Scientist: The target is the bacterial sensory rhodopsin transducer: MLNRQNKLKGKNMEKHGKRIWFFPDGDRPPFGDSPLKGHESVVVLNPNKEQAVIKITFYYEDKDPVVTDEIVVEAERVCCMKTHEKKYFKEKTQPLETQYALKVESSVPVIVQYGRLDSRQTNLAYYTVMGYAED

The starting nanobody, numbered sequentially along its chain, is: QVQLQESGGGLVQPGGSLRLSCAASGSTDSIVYMGWYRQAPGKQREQVATINRKGSTKYADSVKGRFTISRDNAKNTVYLQMNSLKPEDTAVYYCNAIRYGEDGRFANSWGQGTQVTVSS

Here is the predicted structure of the unmutated complex.
Amino acid sequence: MLNRQNKLKGKNMEKHGKRIWFFPDGDRPPFGDSPLKGHESVVVLNPNKEQAVIKITFYYEDKDPVVTDEIVVEAERVCCMKTHEKKYFKEKTQPLETQYALKVESSVPVIVQYGRLDSRQTNLAYYTVMGYAED
Amino acid sequence: QVQLQESGGGLVQPGGSLRLSCAASGSTDSIVYMGWYRQAPGKQREQVATINRKGSTKYADSVKGRFTISRDNAKNTVYLQMNSLKPEDTAVYYCNAIRYGEDGRFANSWGQGTQVTVSS
């Protein structure tokens, strides 16, 4: 009993990241005309020595939210998930050019970034954001 | 709520074997992963092995080929078969369940731990 509490509190203090992350401005661009294909990415860094089990909820303007299946980011790894990739999202990939938001939930604290590359013009438009995070 | 009860720890000589058991009770339908973690004195807890509800397994490199995680779905019990034990495997072994809690958020449940000591 004492070992477990001391372990969770003192030795394995989770100093890095949060368990819940919100990104209110999702919008999947088309691939565009550039060799650099337009996309969105949700990037999860798991600095822990244990796996992070991830669930993503998509929120829309006019329909009920959609929740993904569980996604695993292994201990001490990073995972870059593009919102069009069926590998991560199966039937729940995001539609093109539709305003939505996303919530990322994790079984352990992680660090999450959202990025969007819009390559429909010669001078590419790219941004990243760390989002709003909670415990 | 989910309660986890570990058993099977003890003292064993190098090269020996032990089998740990972790029985889950309570709201077990919500469990998505179960696993074994260990913590040696003065070290951080580390993941040893995990298994999801479809039976897919993962192992730490340090135990691969020596340890086997398995589960009995009917009993909501996971096992850790530990073979070719080394002094470096000495630790308190904890069972963990990752589950959906109320309103769909992840929750972790932990056992109290069982001591494994490998020494001559």

Everything said here about structures and binding comes from computational prediction, not measurement.

What happens with Y33L+F106Y in the binder?

Colleague: That mutant ranks lower than the starting design, which remains the parent. Tyr33 in CDR1 originally rests against target Gln51, Val53 and Val72, while Phe106 in CDR3 covers target Val53, Ile54, Lys55, Glu105, Ser106 and Ser107. The mutant cannot be placed reliably on the target, and either mutation could be responsible.

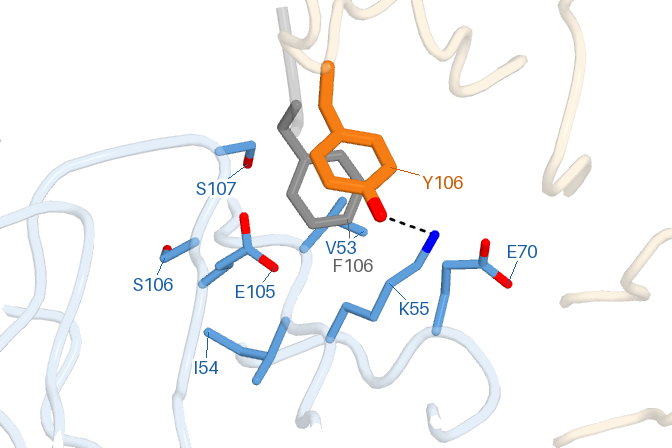
F106Y is shown by target Val53, Lys55 and Glu105, with the old side chain gray, the new one orange and target residues blue. Only one of the repeated predictions is pictured each time, with dashes for its possible hydrogen bonds; only those that persist from model to model count as bonds in the text.

Scientist: How does Y33L+Y100R fare?

Colleague: It is predicted to bind worse. The parent's Tyr100, in CDR3, lies against target Lys55 and hydrogen bonds to target Glu70. Arginine might suit the glutamate but would bring positive charge near the lysine. No dependable pose emerges to check that, and Y33L may also contribute.

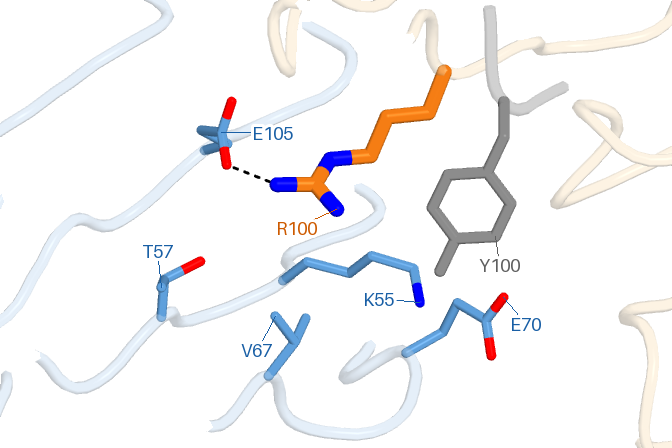
Y100R is shown with target Lys55, Glu70 and Glu105.

Scientist: What about R105M+S109A, both in CDR3?

Colleague: Predicted affinity decreases. Binder Arg105 leans on target Ile20, and binder Ser109 only grazes target Arg4. The mutations remove a charge and a hydroxyl, but the mutant's placement is uncertain, and those modest contacts do not explain the loss.

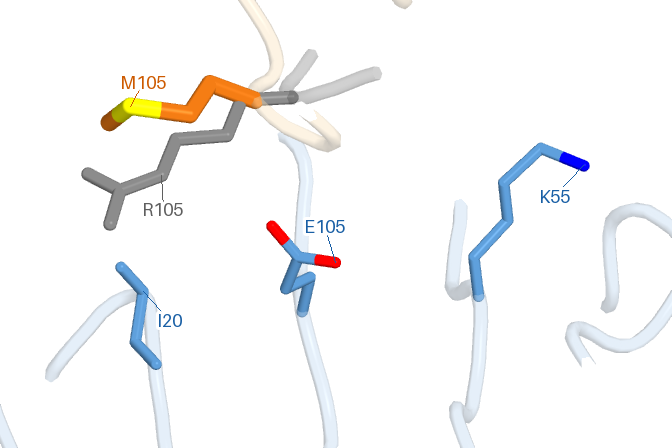
R105M appears beside target Ile20, Lys55 and Glu105.

Scientist: And K58H+F106L?

Colleague: The pair is predicted to be damaging. Lys58 in CDR2 sits against target Glu74, and histidine is shorter and mostly uncharged. Leucine offers less surface than binder Phe106 to the target strands beneath it. Either could matter, but there is no trustworthy model of the new contacts.

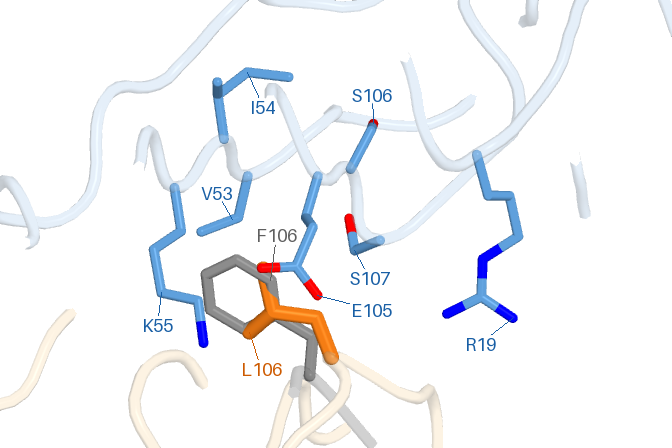
F106L is drawn with target Val53 to Lys55 and Glu105 to Ser107.

Scientist: What does Y33F+I98E do?

Colleague: It ranks lower, so the parent is still the starting design. Binder position 33 keeps its ring but loses its hydroxyl, and Ile98 in CDR3, which touches target Ser107, becomes charged. Burying a carboxylate could be costly, though this mutant gives no convincing pose and does not separate the mutations.

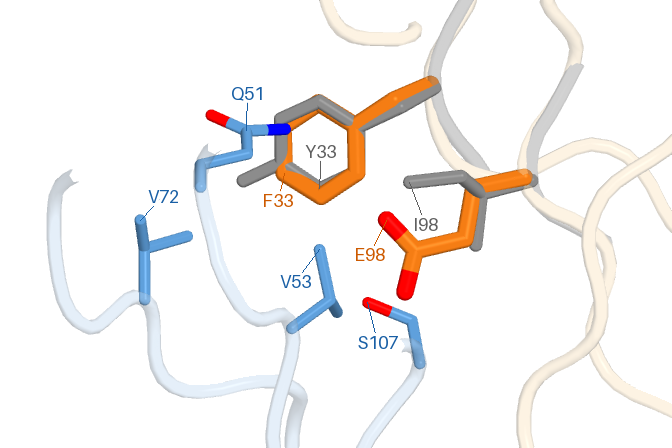
Y33F+I98E is laid onto the parent's pose, near target Gln51, Val53, Val72 and Ser107.

Scientist: How about K58Y+N108H?

Colleague: This mutant is predicted to bind better and becomes the parent. Binder Tyr58 keeps the lysine's contact with target Glu74 and also reaches target Gln51. His108 in CDR3 preserves the asparagine's hydrogen bond to the backbone of target Ser107.

The pose shifts too. Framework Tyr37 and Tyr94 gain hydrogen bonds to target Glu50 and Arg4, respectively, while binder Tyr33 leaves target Gln51. A broad ring against that glutamine plausibly helps, but neither mutation can take the credit alone.

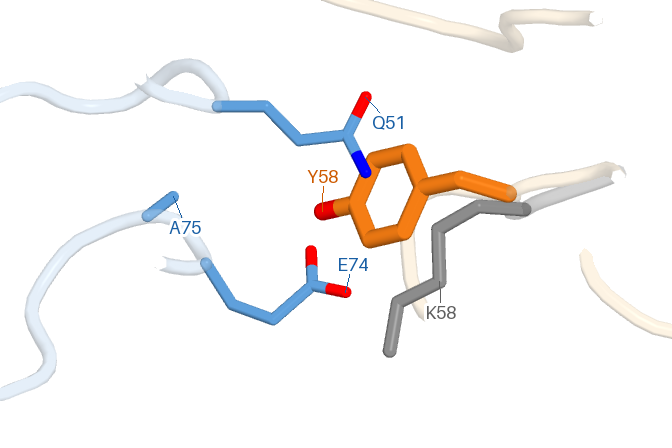
K58Y is shown with target Gln51, Glu74 and Ala75.

Scientist: What happens with Y33M alone?

Colleague: Predicted affinity increases, and the mutation is carried forward. Binder Met33 rests on target Val53, as the tyrosine does, while the hydrogen bond from binder Tyr94 to target Arg4 disappears. A flexible, nonpolar chain may fit the valine more comfortably than a ring, although the contacts show no obvious gain.

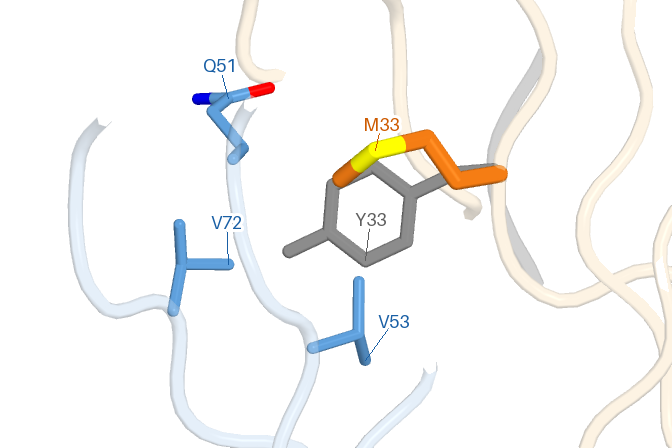
Y33M appears with target Gln51, Val53 and Val72.

Scientist: What is the result of N52T+G104D?

Colleague: It ranks far lower than the parent. Asn52 in CDR2 has no lasting target contact, and threonine there just brushes target Val72. In CDR3, Asp104 keeps the backbone hydrogen bond that glycine makes to target Lys55. These small differences do not account for so large a drop.

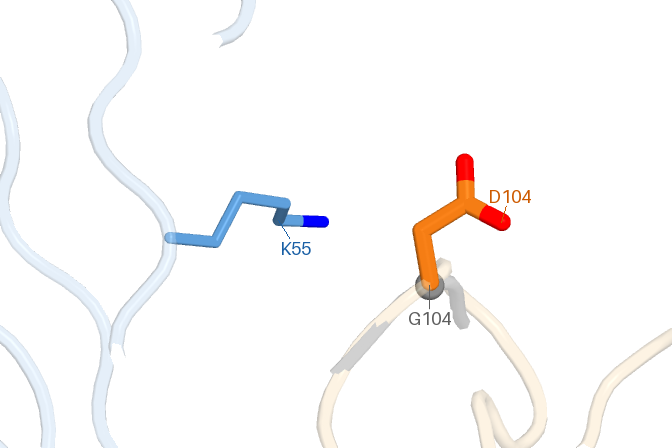
G104D is drawn next to target Lys55.

Scientist: And V32K, in CDR1?

Colleague: It is predicted to be very damaging. Binder Val32 sits against target Glu70, but lysine hardly reaches that residue, and the salt bridge from binder Arg53 to Glu70 is lost. Adding positive charge near a glutamate does not guarantee a pairing. The compact valine may support the existing bridge, whereas lysine may crowd or repel the arginine.

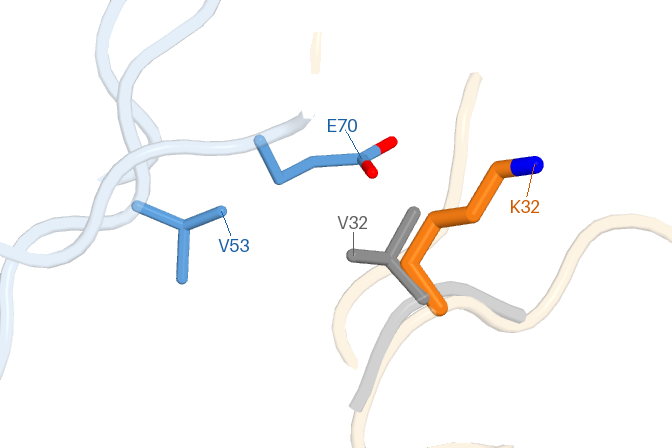
V32K is shown with target Val53 and Glu70.

Scientist: What comes of R53Q+F106T?

Colleague: Predicted affinity decreases sharply, and no reliable pose is found. Glutamine cannot reproduce the salt bridge between Arg53 in CDR2 and target Glu70. Threonine is probably too small to span target Val53, Lys55 and Glu105 to Ser107 as binder Phe106 does. How the loss divides between them is unknown.

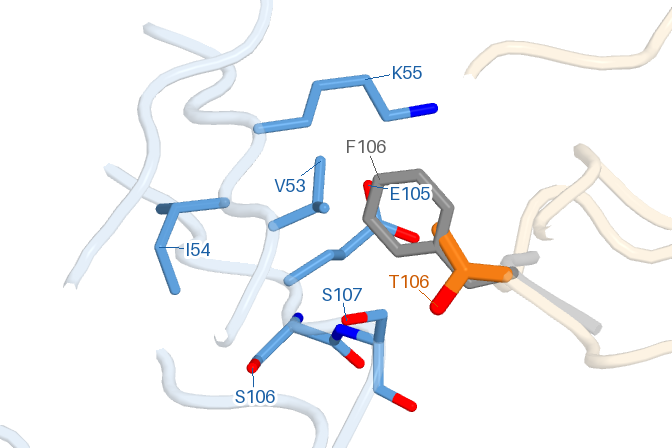
F106T is overlaid on the parent's pose, by target Val53 to Lys55 and Glu105 to Ser107.

Scientist: How does K54G+G104D compare?

Colleague: It is predicted to be tolerated, ranking about level with the parent, which stays. Binder position 54 in CDR2 makes no consistent target contact as lysine or glycine, and Asp104 retains the backbone hydrogen bond to target Lys55. So aspartate at 104 does not always carry a penalty.

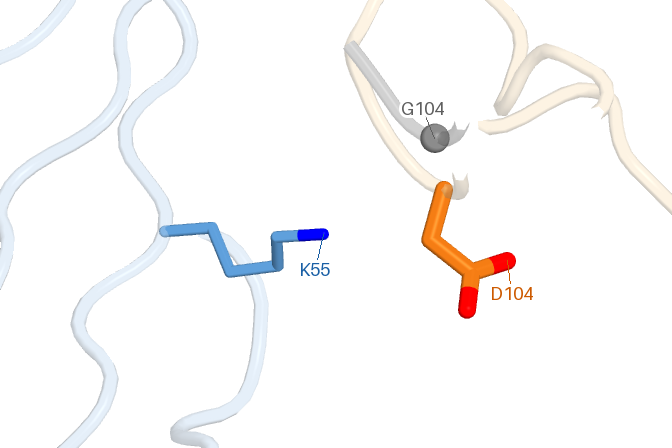
G104D appears alongside target Lys55.

Scientist: What does I98E do by itself?

Colleague: The mutant is predicted to bind much worse. Binder Ile98 lies against target Ser107, and with glutamate there the complex has no dependable arrangement. Here the mutation is isolated. A likely reason is that the carboxylate must shed water without finding a positive partner, where isoleucine simply supplies nonpolar packing.

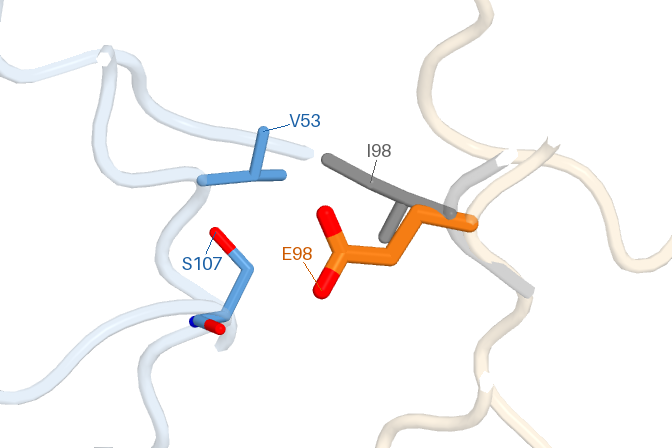
I98E is drawn with target Val53 and Ser107.

Scientist: What about G101S+G104D?

Colleague: Predicted affinity is essentially unchanged, and neither mutation is kept. Position 101 in CDR3 stays clear of the target, while binder Asp104 loses the backbone bond to target Lys55. Binder Tyr100 moves its hydrogen bond from target Glu70 to Glu105 and settles against it, and binder Arg53 approaches the like charge of target Lys55. The gains and losses may cancel.

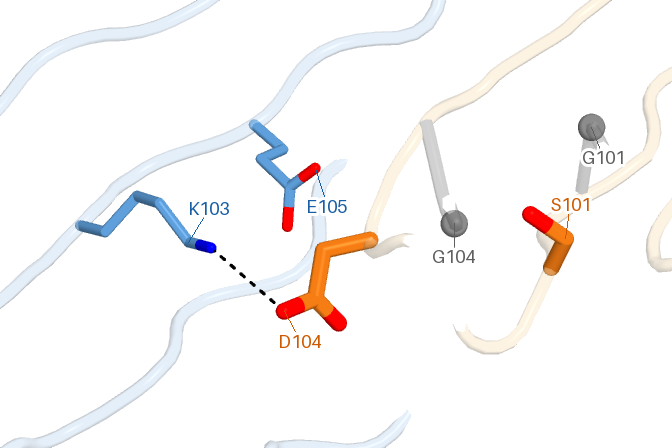
G101S+G104D is shown with target Lys103 and Glu105.

Scientist: And Y58Q?

Colleague: That ranks far lower. Binder Gln58 still touches target Gln51 and even adds a hydrogen bond to it. Elsewhere, binder Tyr100 switches from target Glu70 to Glu105, and binder Gly104 loses its backbone bond to target Lys55. The tyrosine ring seems to offer something the extra hydrogen bond cannot replace, perhaps a broad surface that steadies the whole pose.

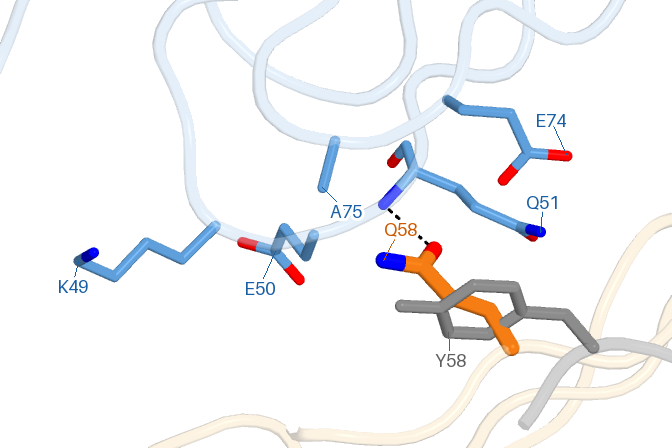
Y58Q appears with target Glu50, Gln51 and Glu74.

Scientist: How does Y58R+F106Y turn out?

Colleague: It is predicted to bind much worse. Binder Arg58 contacts target Gln51 and forms a salt bridge with target Glu74, and binder Tyr106 covers the same residues as phenylalanine. Yet binder Tyr100 again trades target Glu70 for Glu105, and binder Gly104 lets go of target Lys55. The new bridge apparently cannot compensate, though the cause could lie with either mutation.

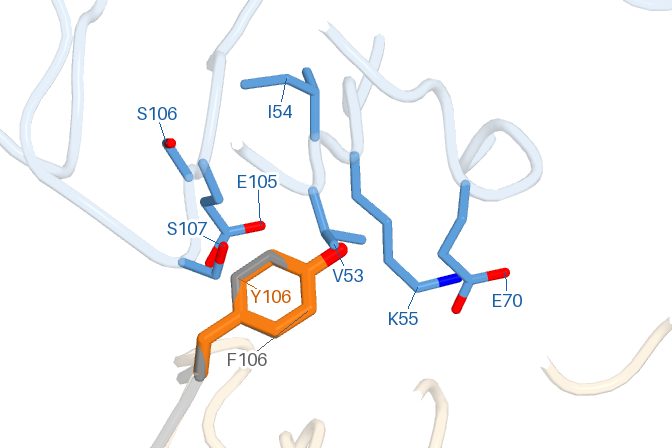
F106Y is drawn among target Val53, Lys55, Glu105 and Ser107.

Scientist: What happens with R105K+F106I?

Colleague: Predicted affinity decreases steeply. In this parent, Arg105 lies on target Ile20 and hydrogen bonds to the backbone of target Asp135. Lysine does neither, only skimming target Lys55 and Glu105. Binder Ile106 holds target Glu105 to Ser107 but loses Val53 and Lys55, and binder Tyr100 loses its bond to target Glu70. Conserving charge and hydrophobicity seems insufficient when reach and shape change.

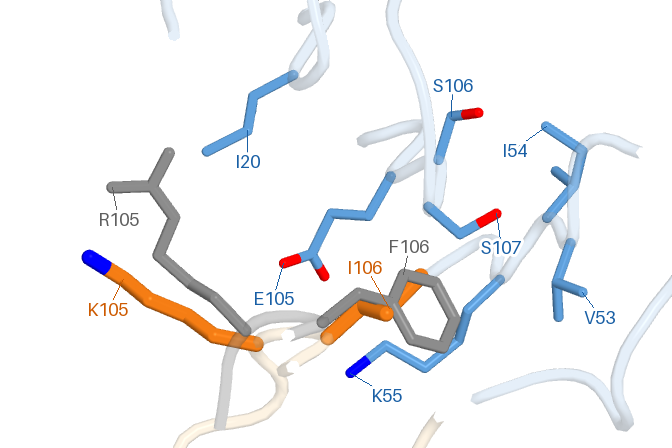
R105K+F106I is shown with target Ile20, Val53, Lys55 and Glu105 to Ser107.

Scientist: What about T28V+R99Y?

Colleague: The pair is predicted to be advantageous and joins the parent. Neither position 28 in CDR1 nor position 99 in CDR3 has a persistent target contact, before or after. The one new contact is binder His108 settling against target Ser107. An indirect effect on loop shape is plausible, but it cannot be assigned to either mutation.

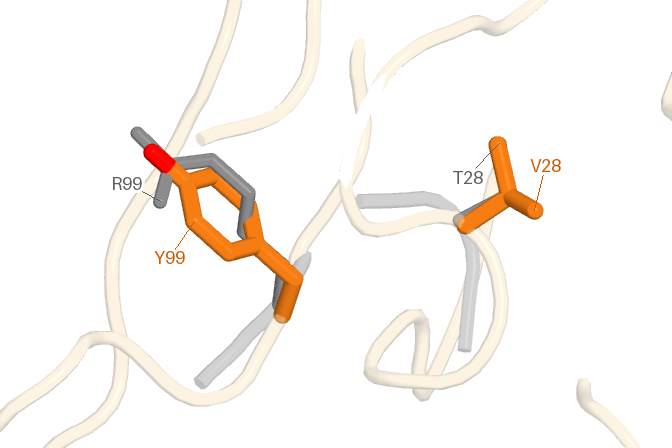
T28V+R99Y is shown with no target residue close enough to draw.

Scientist: How does N52T+G104D fare on this parent?

Colleague: It ranks about the same, so the parent is retained. Binder Thr52 again brushes target Val72, which the asparagine does not, and binder Asp104 keeps the backbone bond to target Lys55. Binder Lys54 gains a salt bridge with target Asp69, while binder His108 loses its packing against target Ser107. The same pair ranks far lower on the previous parent, so its effect appears to depend on the surrounding sequence.

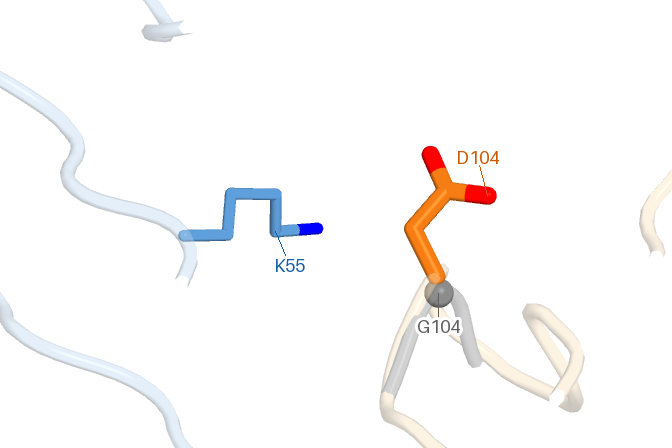
G104D is shown near target Lys55.

Scientist: Which design is best overall?

Colleague: The one carrying T28V+Y33M+K58Y+R99Y+N108H. It ranks far higher than the start, with moderate confidence in its predicted interface. Its sequence is: QVQLQESGGGLVQPGGSLRLSCAASGSVDSIVMMGWYRQAPGKQREQVATINRKGSTYYADSVKGRFTISRDNAKNTVYLQMNSLKPEDTAVYYCNAIYYGEDGRFAHSWGQGTQVTVSS

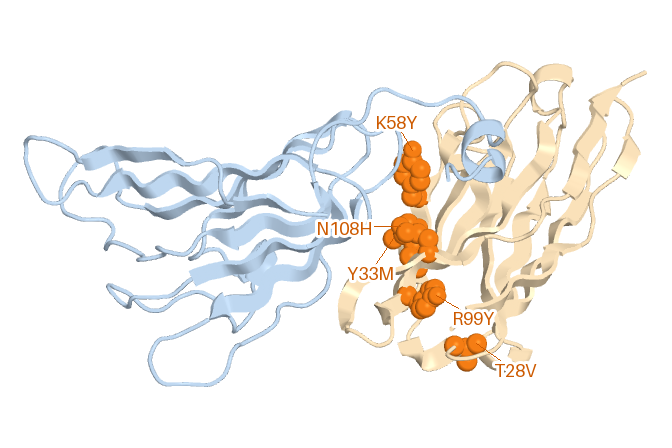
The whole final complex is shown with the target pale blue, the binder pale orange and side chains that differ from the start as orange spheres.

Scientist: So what does this target want from a binder?

Colleague: The predictions favor a CDR3 spread over target Val53 to Lys55 and Glu105 to Ser107. Binder Phe106 spans both stretches, and every mutant replacing it ranks lower, though always alongside another mutation. Around it, nonpolar Ile98 and hydrogen-bonding His108 meet target Ser107, Tyr100 links target Lys55 and Glu70, and the long Arg105 reaches target Ile20.

In the binder's other loops, they favor compact Val32 and positive Arg53 at target Glu70, flexible Met33 on target Val53, and aromatic Tyr58 on target Gln51. Binder Tyr37, Gln47 and Thr50 hold the target loop containing Glu50 and Gln51, but are untested. Binder Val28 and Tyr99 are favored together despite making no steady contact.

The predictions argue against lysine at binder position 32, glutamate at 98 and giving up the ring at 58, while aspartate at 104 shows no benefit in any pairing tried. They generally favor preserving well-fitted packing over trading it for another hydrogen bond or salt bridge.